Researcher: What surface does the binder cover on this target, an HTH hxlR-type domain-containing protein from Actinomycetes? The binder is a nanobody, and these are the sequences.

Target: MGLVRDVLARVGDKWTVLVITTLGDGPLRFTALHERIAGVSQRMLSQTLRSLTRDGLITRTAYAEVPPRVEYELTPLGRSLSDTVTHVVRWVQAHQIEIVHNREVFDGAGSAAP

Starting nanobody: QVQLVESGGGLVQAEGSLRLSCLVSGDISDDRPLGWYRQAPGKQREFVARIWNDGVTDYADSVRGRFTISKDNSKKTLYLQMGSLQPEDTAVYYCRLGGYYPYWGQGTQVTVSS

The predicted pose of the binder on its target:
Amino acid sequence: MGLVRDVLARVGDKWTVLVITTLGDGPLRFTALHERIAGVSQRMLSQTLRSLTRDGLITRTAYAEVPPRVEYELTPLGRSLSDTVTHVVRWVQAHQIEIVHNREVFDGAGSAAP
Amino acid sequence: QVQLVESGGGLVQAEGSLRLSCLVSGDISDDRPLGWYRQAPGKQREFVARIWNDGVTDYADSVRGRFTISKDNSKKTLYLQMGSLQPEDTAVYYCRLGGYYPYWGQGTQVTVSS
Repeated sequence: MGLVRDVLARVGDKWTVLVITTLGDGPLRFTALHERIAGVSQRMLSQTLRSLTRDGLITRTAYAEVPPRVEYELTPLGRSLSDTVTHVVRWVQAHQIEIVHNREVFDGAGSAAP
Repeated sequence: QVQLVESGGGLVQAEGSLRLSCLVSGDISDDRPLGWYRQAPGKQREFVARIWNDGVTDYADSVRGRFTISKDNSKKTLYLQMGSLQPEDTAVYYCRLGGYYPYWGQGTQVTVSS
């Protein structure tokens, strides 16, 4: 139960979701991830990548080149989580007109308060 | 809604060449990456190539130097020029529109005979 809570909190983390979805497009180096994820600091990106690696959601591969090349890639488990996130996004898109309408009705009812 | 339609697959002899096309239709943002993936029988789907909106390209090590990804924004078409084909390149090739809400094509079969 503690693991479930930890993973759910991680899925709710903005940087975790952005890293997972960006890596859904294929492997990337740290600098490329930093460039493609607007607003993330190097410290936060490094922390997020370490956490995802610890959970087996991504792999870090160091290639023997000069200078060395390091890439991050989704594991099969990480891709499974990315697919789950996509389902939530699709649900929001499928219902966004209804949600916006409901918000307008609610906000209009609140403005009529005594 | 976005649709991706691949074409250009087929049977080709080893060392041959083939060009795949992917027509992207529907309402899309120009800032989303486009890419190619492949899945050989009994294997997991793997990254082949990606092109970002700013023109930067990335390739899997297994295809670097042999394949070239490109796009024509006016025709909304993504291309994969495949050269020096080997039997190991045999797979179903998928076009992908990446980002937060990815779309996949149906795939096109590429078969490389020895």

Modeller: The site is mostly helical, with adjoining loops, and mixes nonpolar, polar and charged side chains. All structures and binding effects here are computed, not measured. Numbering runs sequentially along each chain, without an antibody scheme. The starting design has no reliable pose on the target.

Researcher: What happens with nanobody Val56 to Asp in CDR2, plus Gly98 to Leu in CDR3?

Modeller: The variant ranks lower than the start. It adds a charge and replaces a flexible glycine, but neither design docks convincingly, so contacts cannot explain the drop.

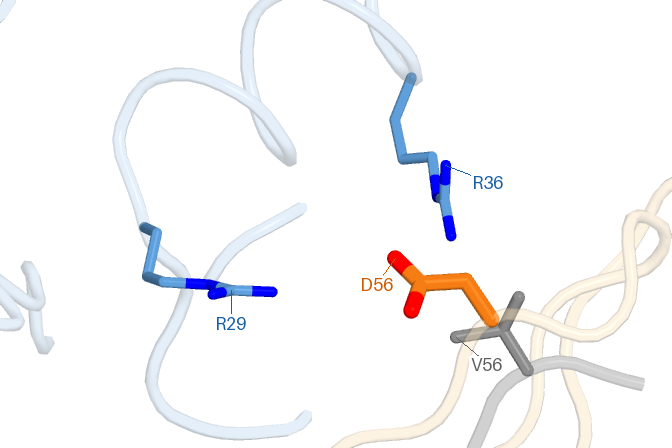
Val56 to Asp near target Arg29 and Arg36, with the old side chain gray, the new one orange and target residues blue. These views use one predicted model apiece and draw its polar contacts as dashes; the text counts only contacts that most of the models share.

Researcher: And Pro33 to Met, in CDR1?

Modeller: That is predicted to impair binding. Methionine frees a backbone that proline restrains, but the pose remains uncertain and the cause is unclear.

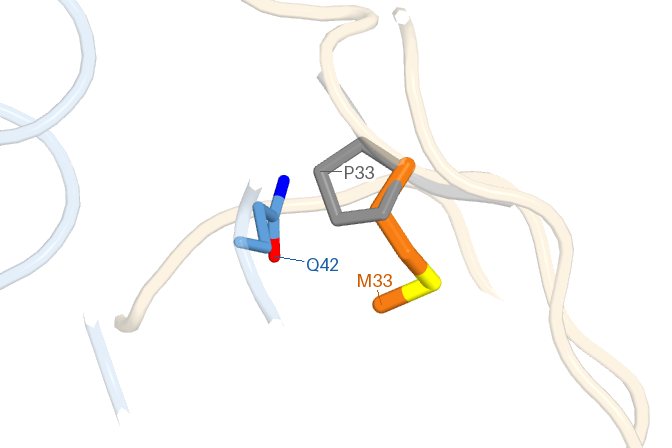
Pro33 to Met near target Gln42, with the old binder laid onto the new pose.

Researcher: What about Tyr101 to Ala, in CDR3?

Modeller: It ranks higher and becomes the current lead. A credible pose appears, with the Ala101 backbone hydrogen bonding to target Arg90. Removing the bulky ring may let the loop settle against that helix.

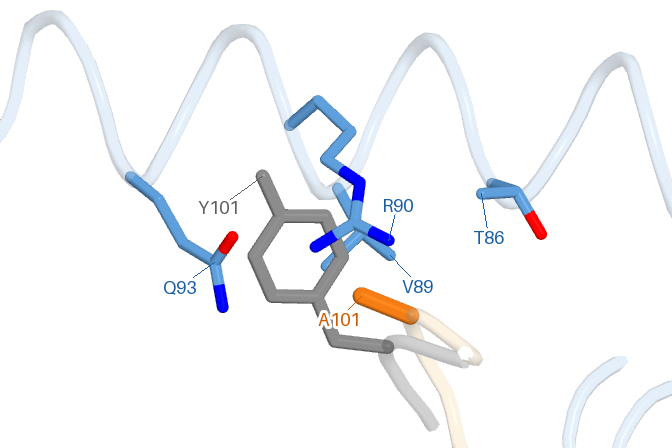
Tyr101 to Ala beside target Thr86, Val89, Arg90 and Gln93.

Researcher: Suppose that lead takes Asp54 to Arg and Val56 to Ala, both in CDR2.

Modeller: The pair is predicted to impair binding severely. Asp54 forms a salt bridge with target Arg36, which Val56 only grazes, and the variant has no dependable pose. Putting a positive charge beside Arg36 is a plausible cause, though the two mutations are not separated.

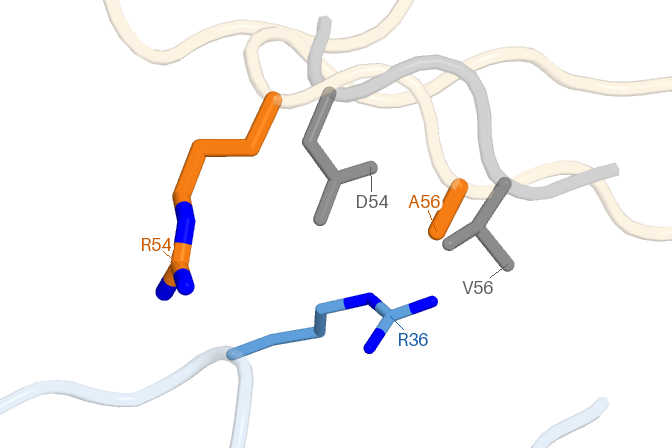
Asp54 to Arg and Val56 to Ala near target Arg36.

Researcher: How does Arg96 to Ser fare, at the base of CDR3?

Modeller: It ranks far lower. In the current lead, Arg96 rests on target Gly24, hydrogen bonds to its backbone and forms a salt bridge with target Asp25. Serine has neither the reach nor the charge, which may be why the pose becomes uncertain.

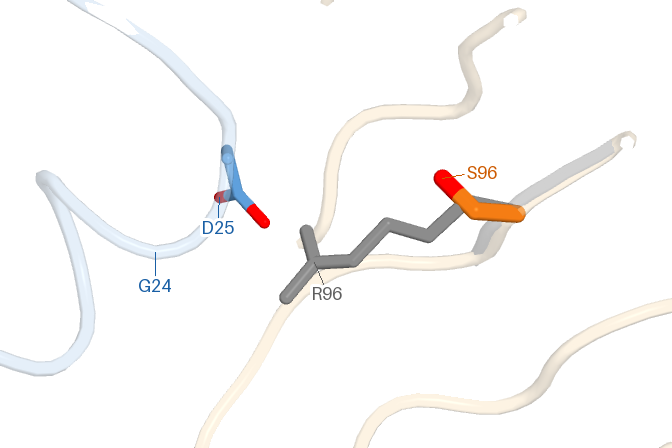
Arg96 to Ser near target Gly24 and Asp25, with the variant laid onto the earlier pose.

Researcher: And Arg96 to Asn together with Gly98 to Asn?

Modeller: This also ranks far lower, with no trustworthy pose. Asparagine can donate hydrogen bonds but cannot replace the salt bridge to target Asp25. Gly98 only brushes that aspartate, and its mutation's share of the loss is unknown.

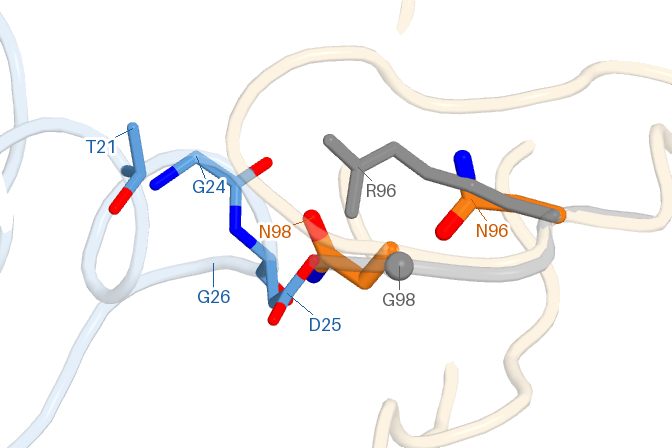
Arg96 to Asn and Gly98 to Asn near target Thr21, Gly24, Asp25 and Gly26, laid onto the earlier pose.

Researcher: What comes of Pro33 to Tyr with Tyr103 to Ile?

Modeller: Binding is predicted to be greatly impaired. In the current lead, Pro33 lies against target Asp25, while Tyr103 in CDR3 leans on target Arg90 and hydrogen bonds to it. The variant has no clear placement. Crowding at 33 or loss of the phenol at 103 could be responsible.

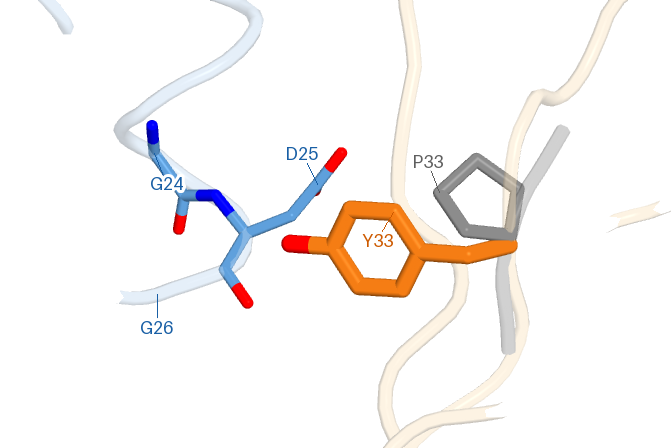
Pro33 to Tyr near target Gly24, Asp25 and Gly26, with the variant laid onto the earlier pose.

Researcher: Take Tyr100 to Trp and Tyr103 to Pro, both in CDR3.

Modeller: That variant ranks much lower. Tyr100 sits against target Val17, Leu18, Thr21 and Val89, and its backbone hydrogen bonds to Thr86. Tryptophan may be too large for this mostly nonpolar patch, while proline removes the ring that meets Arg90 and constrains the loop. Either could explain why no firm pose remains.

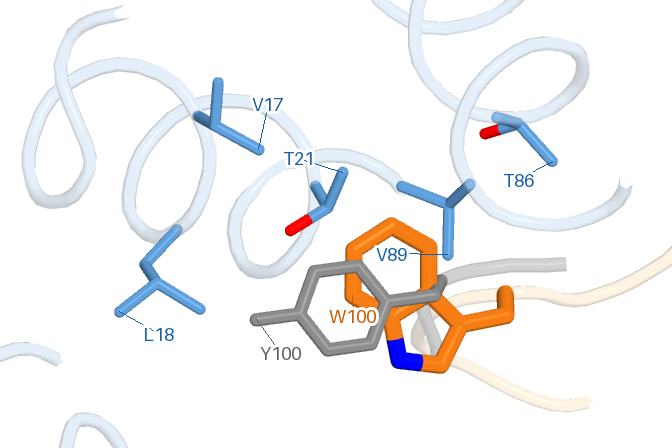
Tyr100 to Trp beside target Val17, Leu18, Thr21, Thr86 and Val89.

Researcher: What does Arg96 to Lys do?

Modeller: It is predicted to impair binding sharply, and the docking becomes unreliable. Lysine keeps the charge, so charge alone seems insufficient. Arginine's broad guanidinium group may be what lets it engage target Asp25 and the Gly24 backbone together.

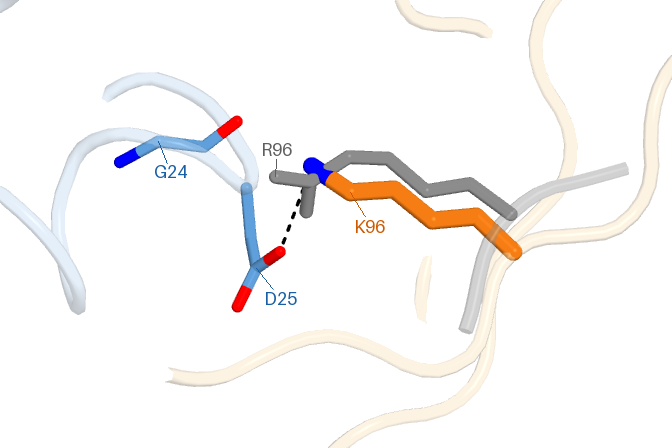
Arg96 to Lys near target Gly24 and Asp25.

Researcher: And Arg50 to His, in CDR2?

Modeller: It ranks far below the current lead. Arg50 hydrogen bonds to the backbone of target Asp25, Gly26 and Pro27, and lies along Asp25, Gly26 and Leu28. Histidine is shorter and mostly neutral, so it probably cannot span that loop, and no convincing pose emerges.

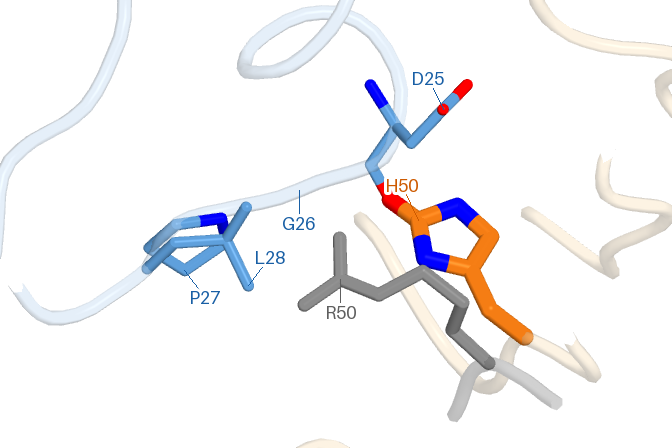
Arg50 to His beside target Asp25, Gly26, Pro27 and Leu28.

Researcher: How about Pro33 to Lys?

Modeller: A large impairment of binding is predicted. Proline's contact with target Asp25 gives way to an uncertain pose, even though lysine could in principle pair with that acid. With the methionine and tyrosine variants also ranking lower, proline's compact, rigid shape may be what matters.

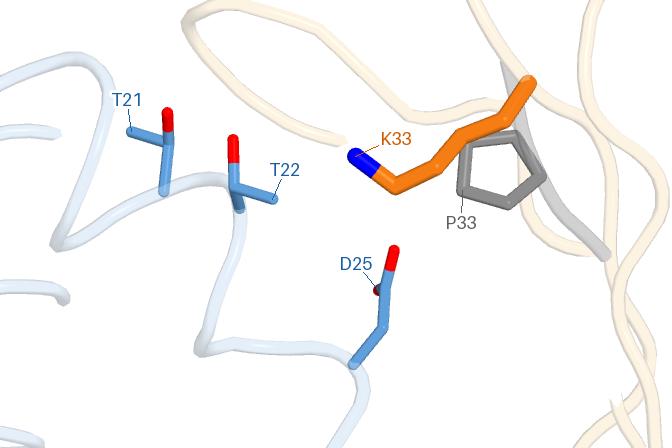
Pro33 to Lys near target Thr21, Thr22 and Asp25.

Researcher: What about Trp52 to Tyr, in CDR2?

Modeller: This is predicted to improve binding, and it joins Ala101 in the current lead. Tryptophan touches target Leu28 and Arg36, whereas tyrosine keeps only Arg36, and nanobody Asp58 comes near the like-charged target Glu71. Those changes do not explain the gain.

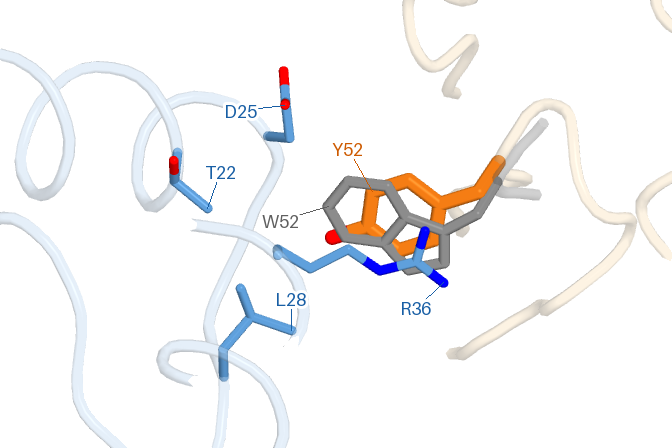
Trp52 to Tyr among target Thr22, Asp25, Leu28 and Arg36.

Researcher: On that lead, what does Arg50 to Ser do?

Modeller: It ranks far lower. Serine keeps a hydrogen bond to the target Asp25 backbone but loses those to Gly26 and Pro27, along with the packing on Asp25 and Leu28. Nanobody Tyr37 and Tyr100 also lose their bonds to target Gly26 and Thr86. New contacts from nanobody Gln44, Tyr52 and Gly99 apparently do not compensate.

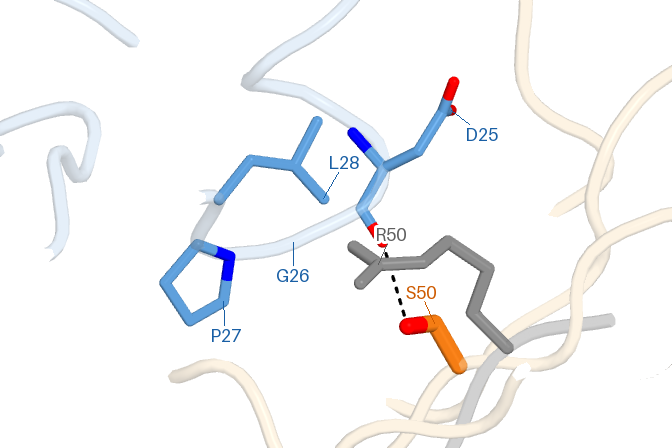
Arg50 to Ser beside target Asp25, Gly26, Pro27 and Leu28.

Researcher: And Gly98 to Leu with Ala101 to Pro?

Modeller: Together they are predicted to impair binding heavily, leaving no credible pose. Gly98 skims target Asp25, while Ala101 rests on target Val89 and hydrogen bonds through its backbone to Arg90. Both mutations restrict the backbone and may distort CDR3, but neither is tested alone.

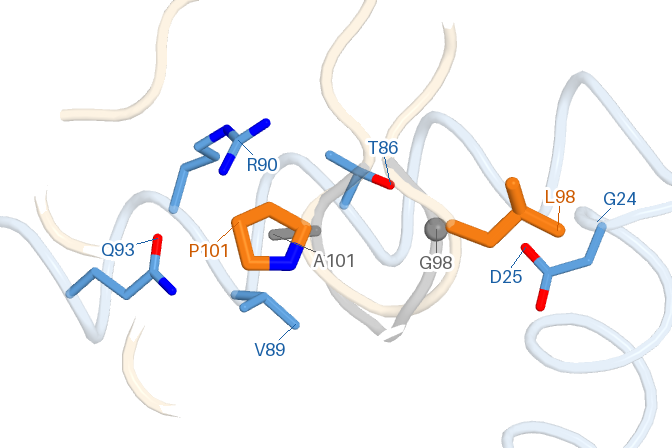
Gly98 to Leu and Ala101 to Pro near target Asp25, Val89 and Arg90, laid onto the earlier pose.

Researcher: What happens with Ala101 to Val?

Modeller: The ranking is essentially unchanged, so alanine stays. Valine packs more broadly, against target Thr86, Val89 and Arg90. However, the backbone hydrogen bonds from nanobody positions 101 and 102 to Arg90 disappear, as does Tyr103's packing there. The gains and losses seem to cancel.

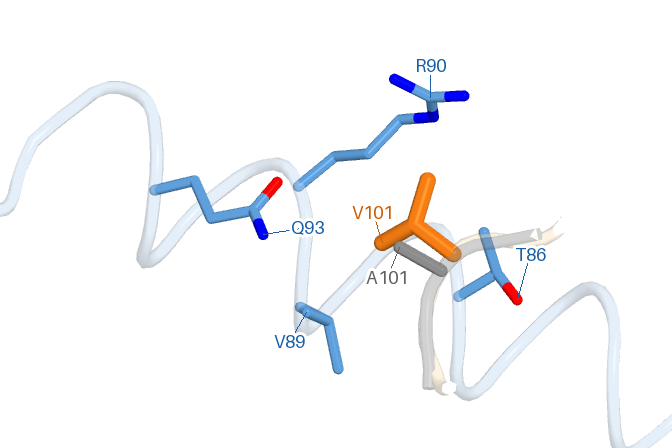
Ala101 to Val beside target Thr86, Val89, Arg90 and Gln93.

Researcher: How does Arg50 to His fare with Tyr52 in place?

Modeller: Again it ranks far lower. Arginine's bonds to the target backbone from Asp25 to Pro27 give way to an unresolved pose. As with serine, a shorter side chain seems unable to hold that loop.

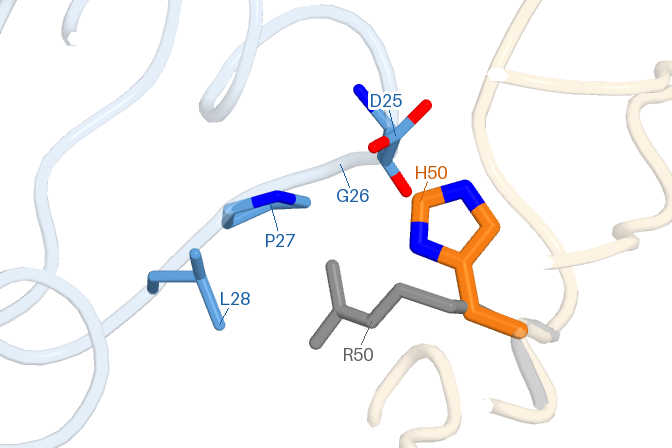
Arg50 to His near target Asp25, Gly26, Pro27 and Leu28, laid onto the earlier pose.

Researcher: And Arg96 to Thr?

Modeller: Threonine is predicted to impair binding greatly, and the model cannot place the variant with confidence. Like serine, it is short and neutral, a poor substitute for arginine's hold on target Gly24 and Asp25.

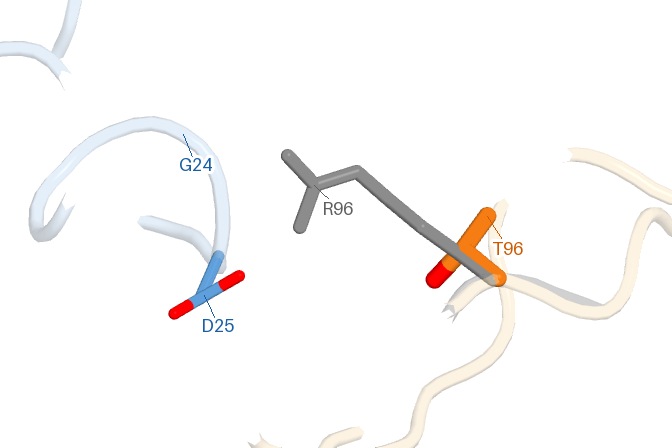
Arg96 to Thr near target Gly24 and Asp25, laid onto the earlier pose.

Researcher: What about Tyr52 to Glu?

Modeller: It ranks lower. Glutamate trades ring packing on target Arg36 for a salt bridge, but nanobody Asp54 loses its own bridge to that residue, and nanobody Arg50 ends up near Arg36's like charge. Hydrogen bonds from Arg50 to target Gly26 and from Tyr100 to target Thr86 also go. Despite new contacts from Gln44 and Gly99, the added acid seems mainly to displace existing interactions.

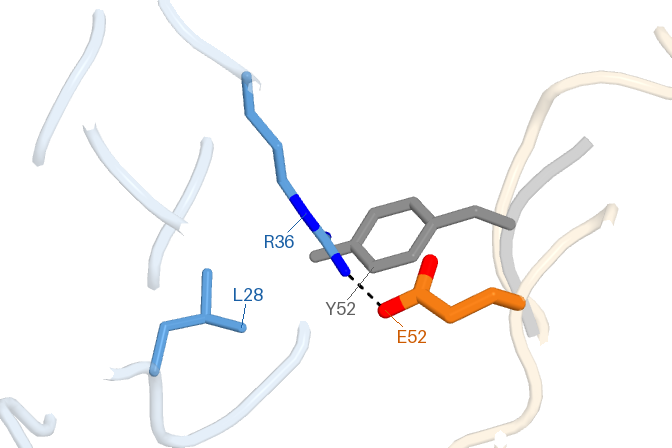
Tyr52 to Glu beside target Leu28 and Arg36.

Researcher: And Asp54 to Thr with Tyr100 to Leu?

Modeller: The pair is predicted to improve binding and becomes the current lead. Thr54 gives up the salt bridge to target Arg36, instead hydrogen bonding to the Glu35 backbone and nestling against Glu35, Arg36 and Ala38. Leu100 keeps target Val17, Thr21 and Val89 and adds Val85, losing Leu18 and the Thr86 bond. An aliphatic side chain plausibly suits those valines.

The pose also shifts. Nanobody Asp31 reaches target Leu18, Val56 meets Glu35, and Arg50 forms a salt bridge with Asp25. Pro33 leaves Asp25, and Tyr37 loses its bonds to target Gly24 and Gly26. Neither mutation can be credited alone.

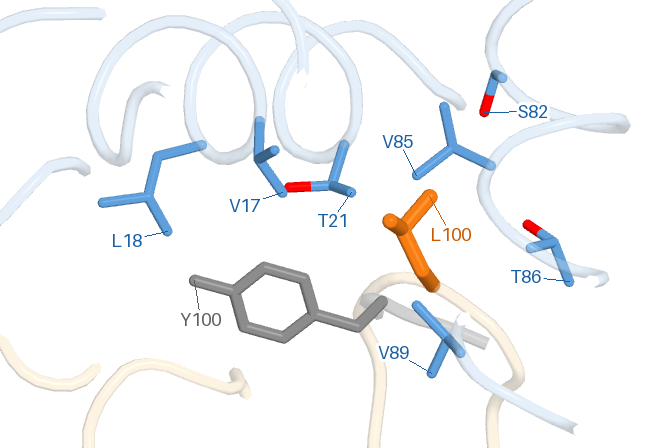
Tyr100 to Leu among target Val17, Leu18, Thr21, Val85, Thr86 and Val89.

Researcher: Which design is best overall?

Modeller: That one, carrying Tyr52, Thr54, Leu100 and Ala101. It ranks far higher than the start, with moderate confidence in its predicted interface.

Final nanobody: QVQLVESGGGLVQAEGSLRLSCLVSGDISDDRPLGWYRQAPGKQREFVARIYNTGVTDYADSVRGRFTISKDNSKKTLYLQMGSLQPEDTAVYYCRLGGLAPYWGQGTQVTVSS

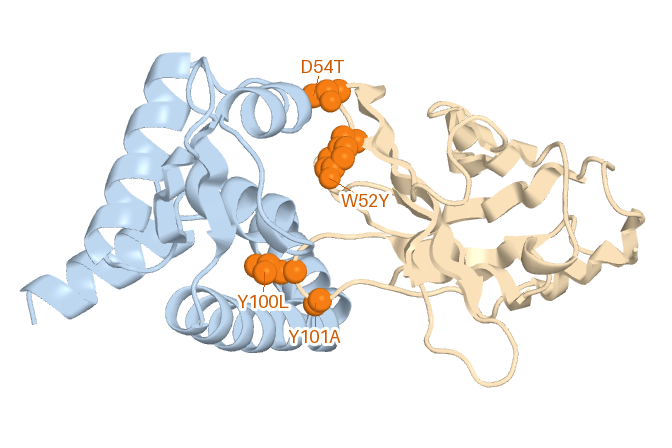
The final complex, with the target pale blue, the binder pale orange and side chains that differ from the start as orange spheres.

Researcher: So what does this target want from a binder?

Modeller: The predictions favor nonpolar CDR3 side chains against the target's helices: leucine at 100 on Val17, Thr21, Val85 and Val89, and a small residue at 101 beside Val89 and Arg90. Nearby, nanobody Tyr103 and Asp27 hydrogen bond to target Gln93 and Gln96 respectively.

In CDR2, they favor arginine at 50 for target Asp25, and Tyr52, Thr54 and Val56 packed around target Arg36, with Asp58 supplying the opposite charge. The evidence for Thr54 and Leu100 comes only as a pair.

They also favor keeping nanobody Arg96 and Pro33, although both are tested only before the pose shifts and neither is among the final contacts. Avoid shortening Arg50, swapping Arg96 even for lysine, or putting tyrosine at 101 or glutamate at 52. Treat new prolines in CDR3 and replacements for Gly98 with caution, since they appear only in paired mutations that rank lower.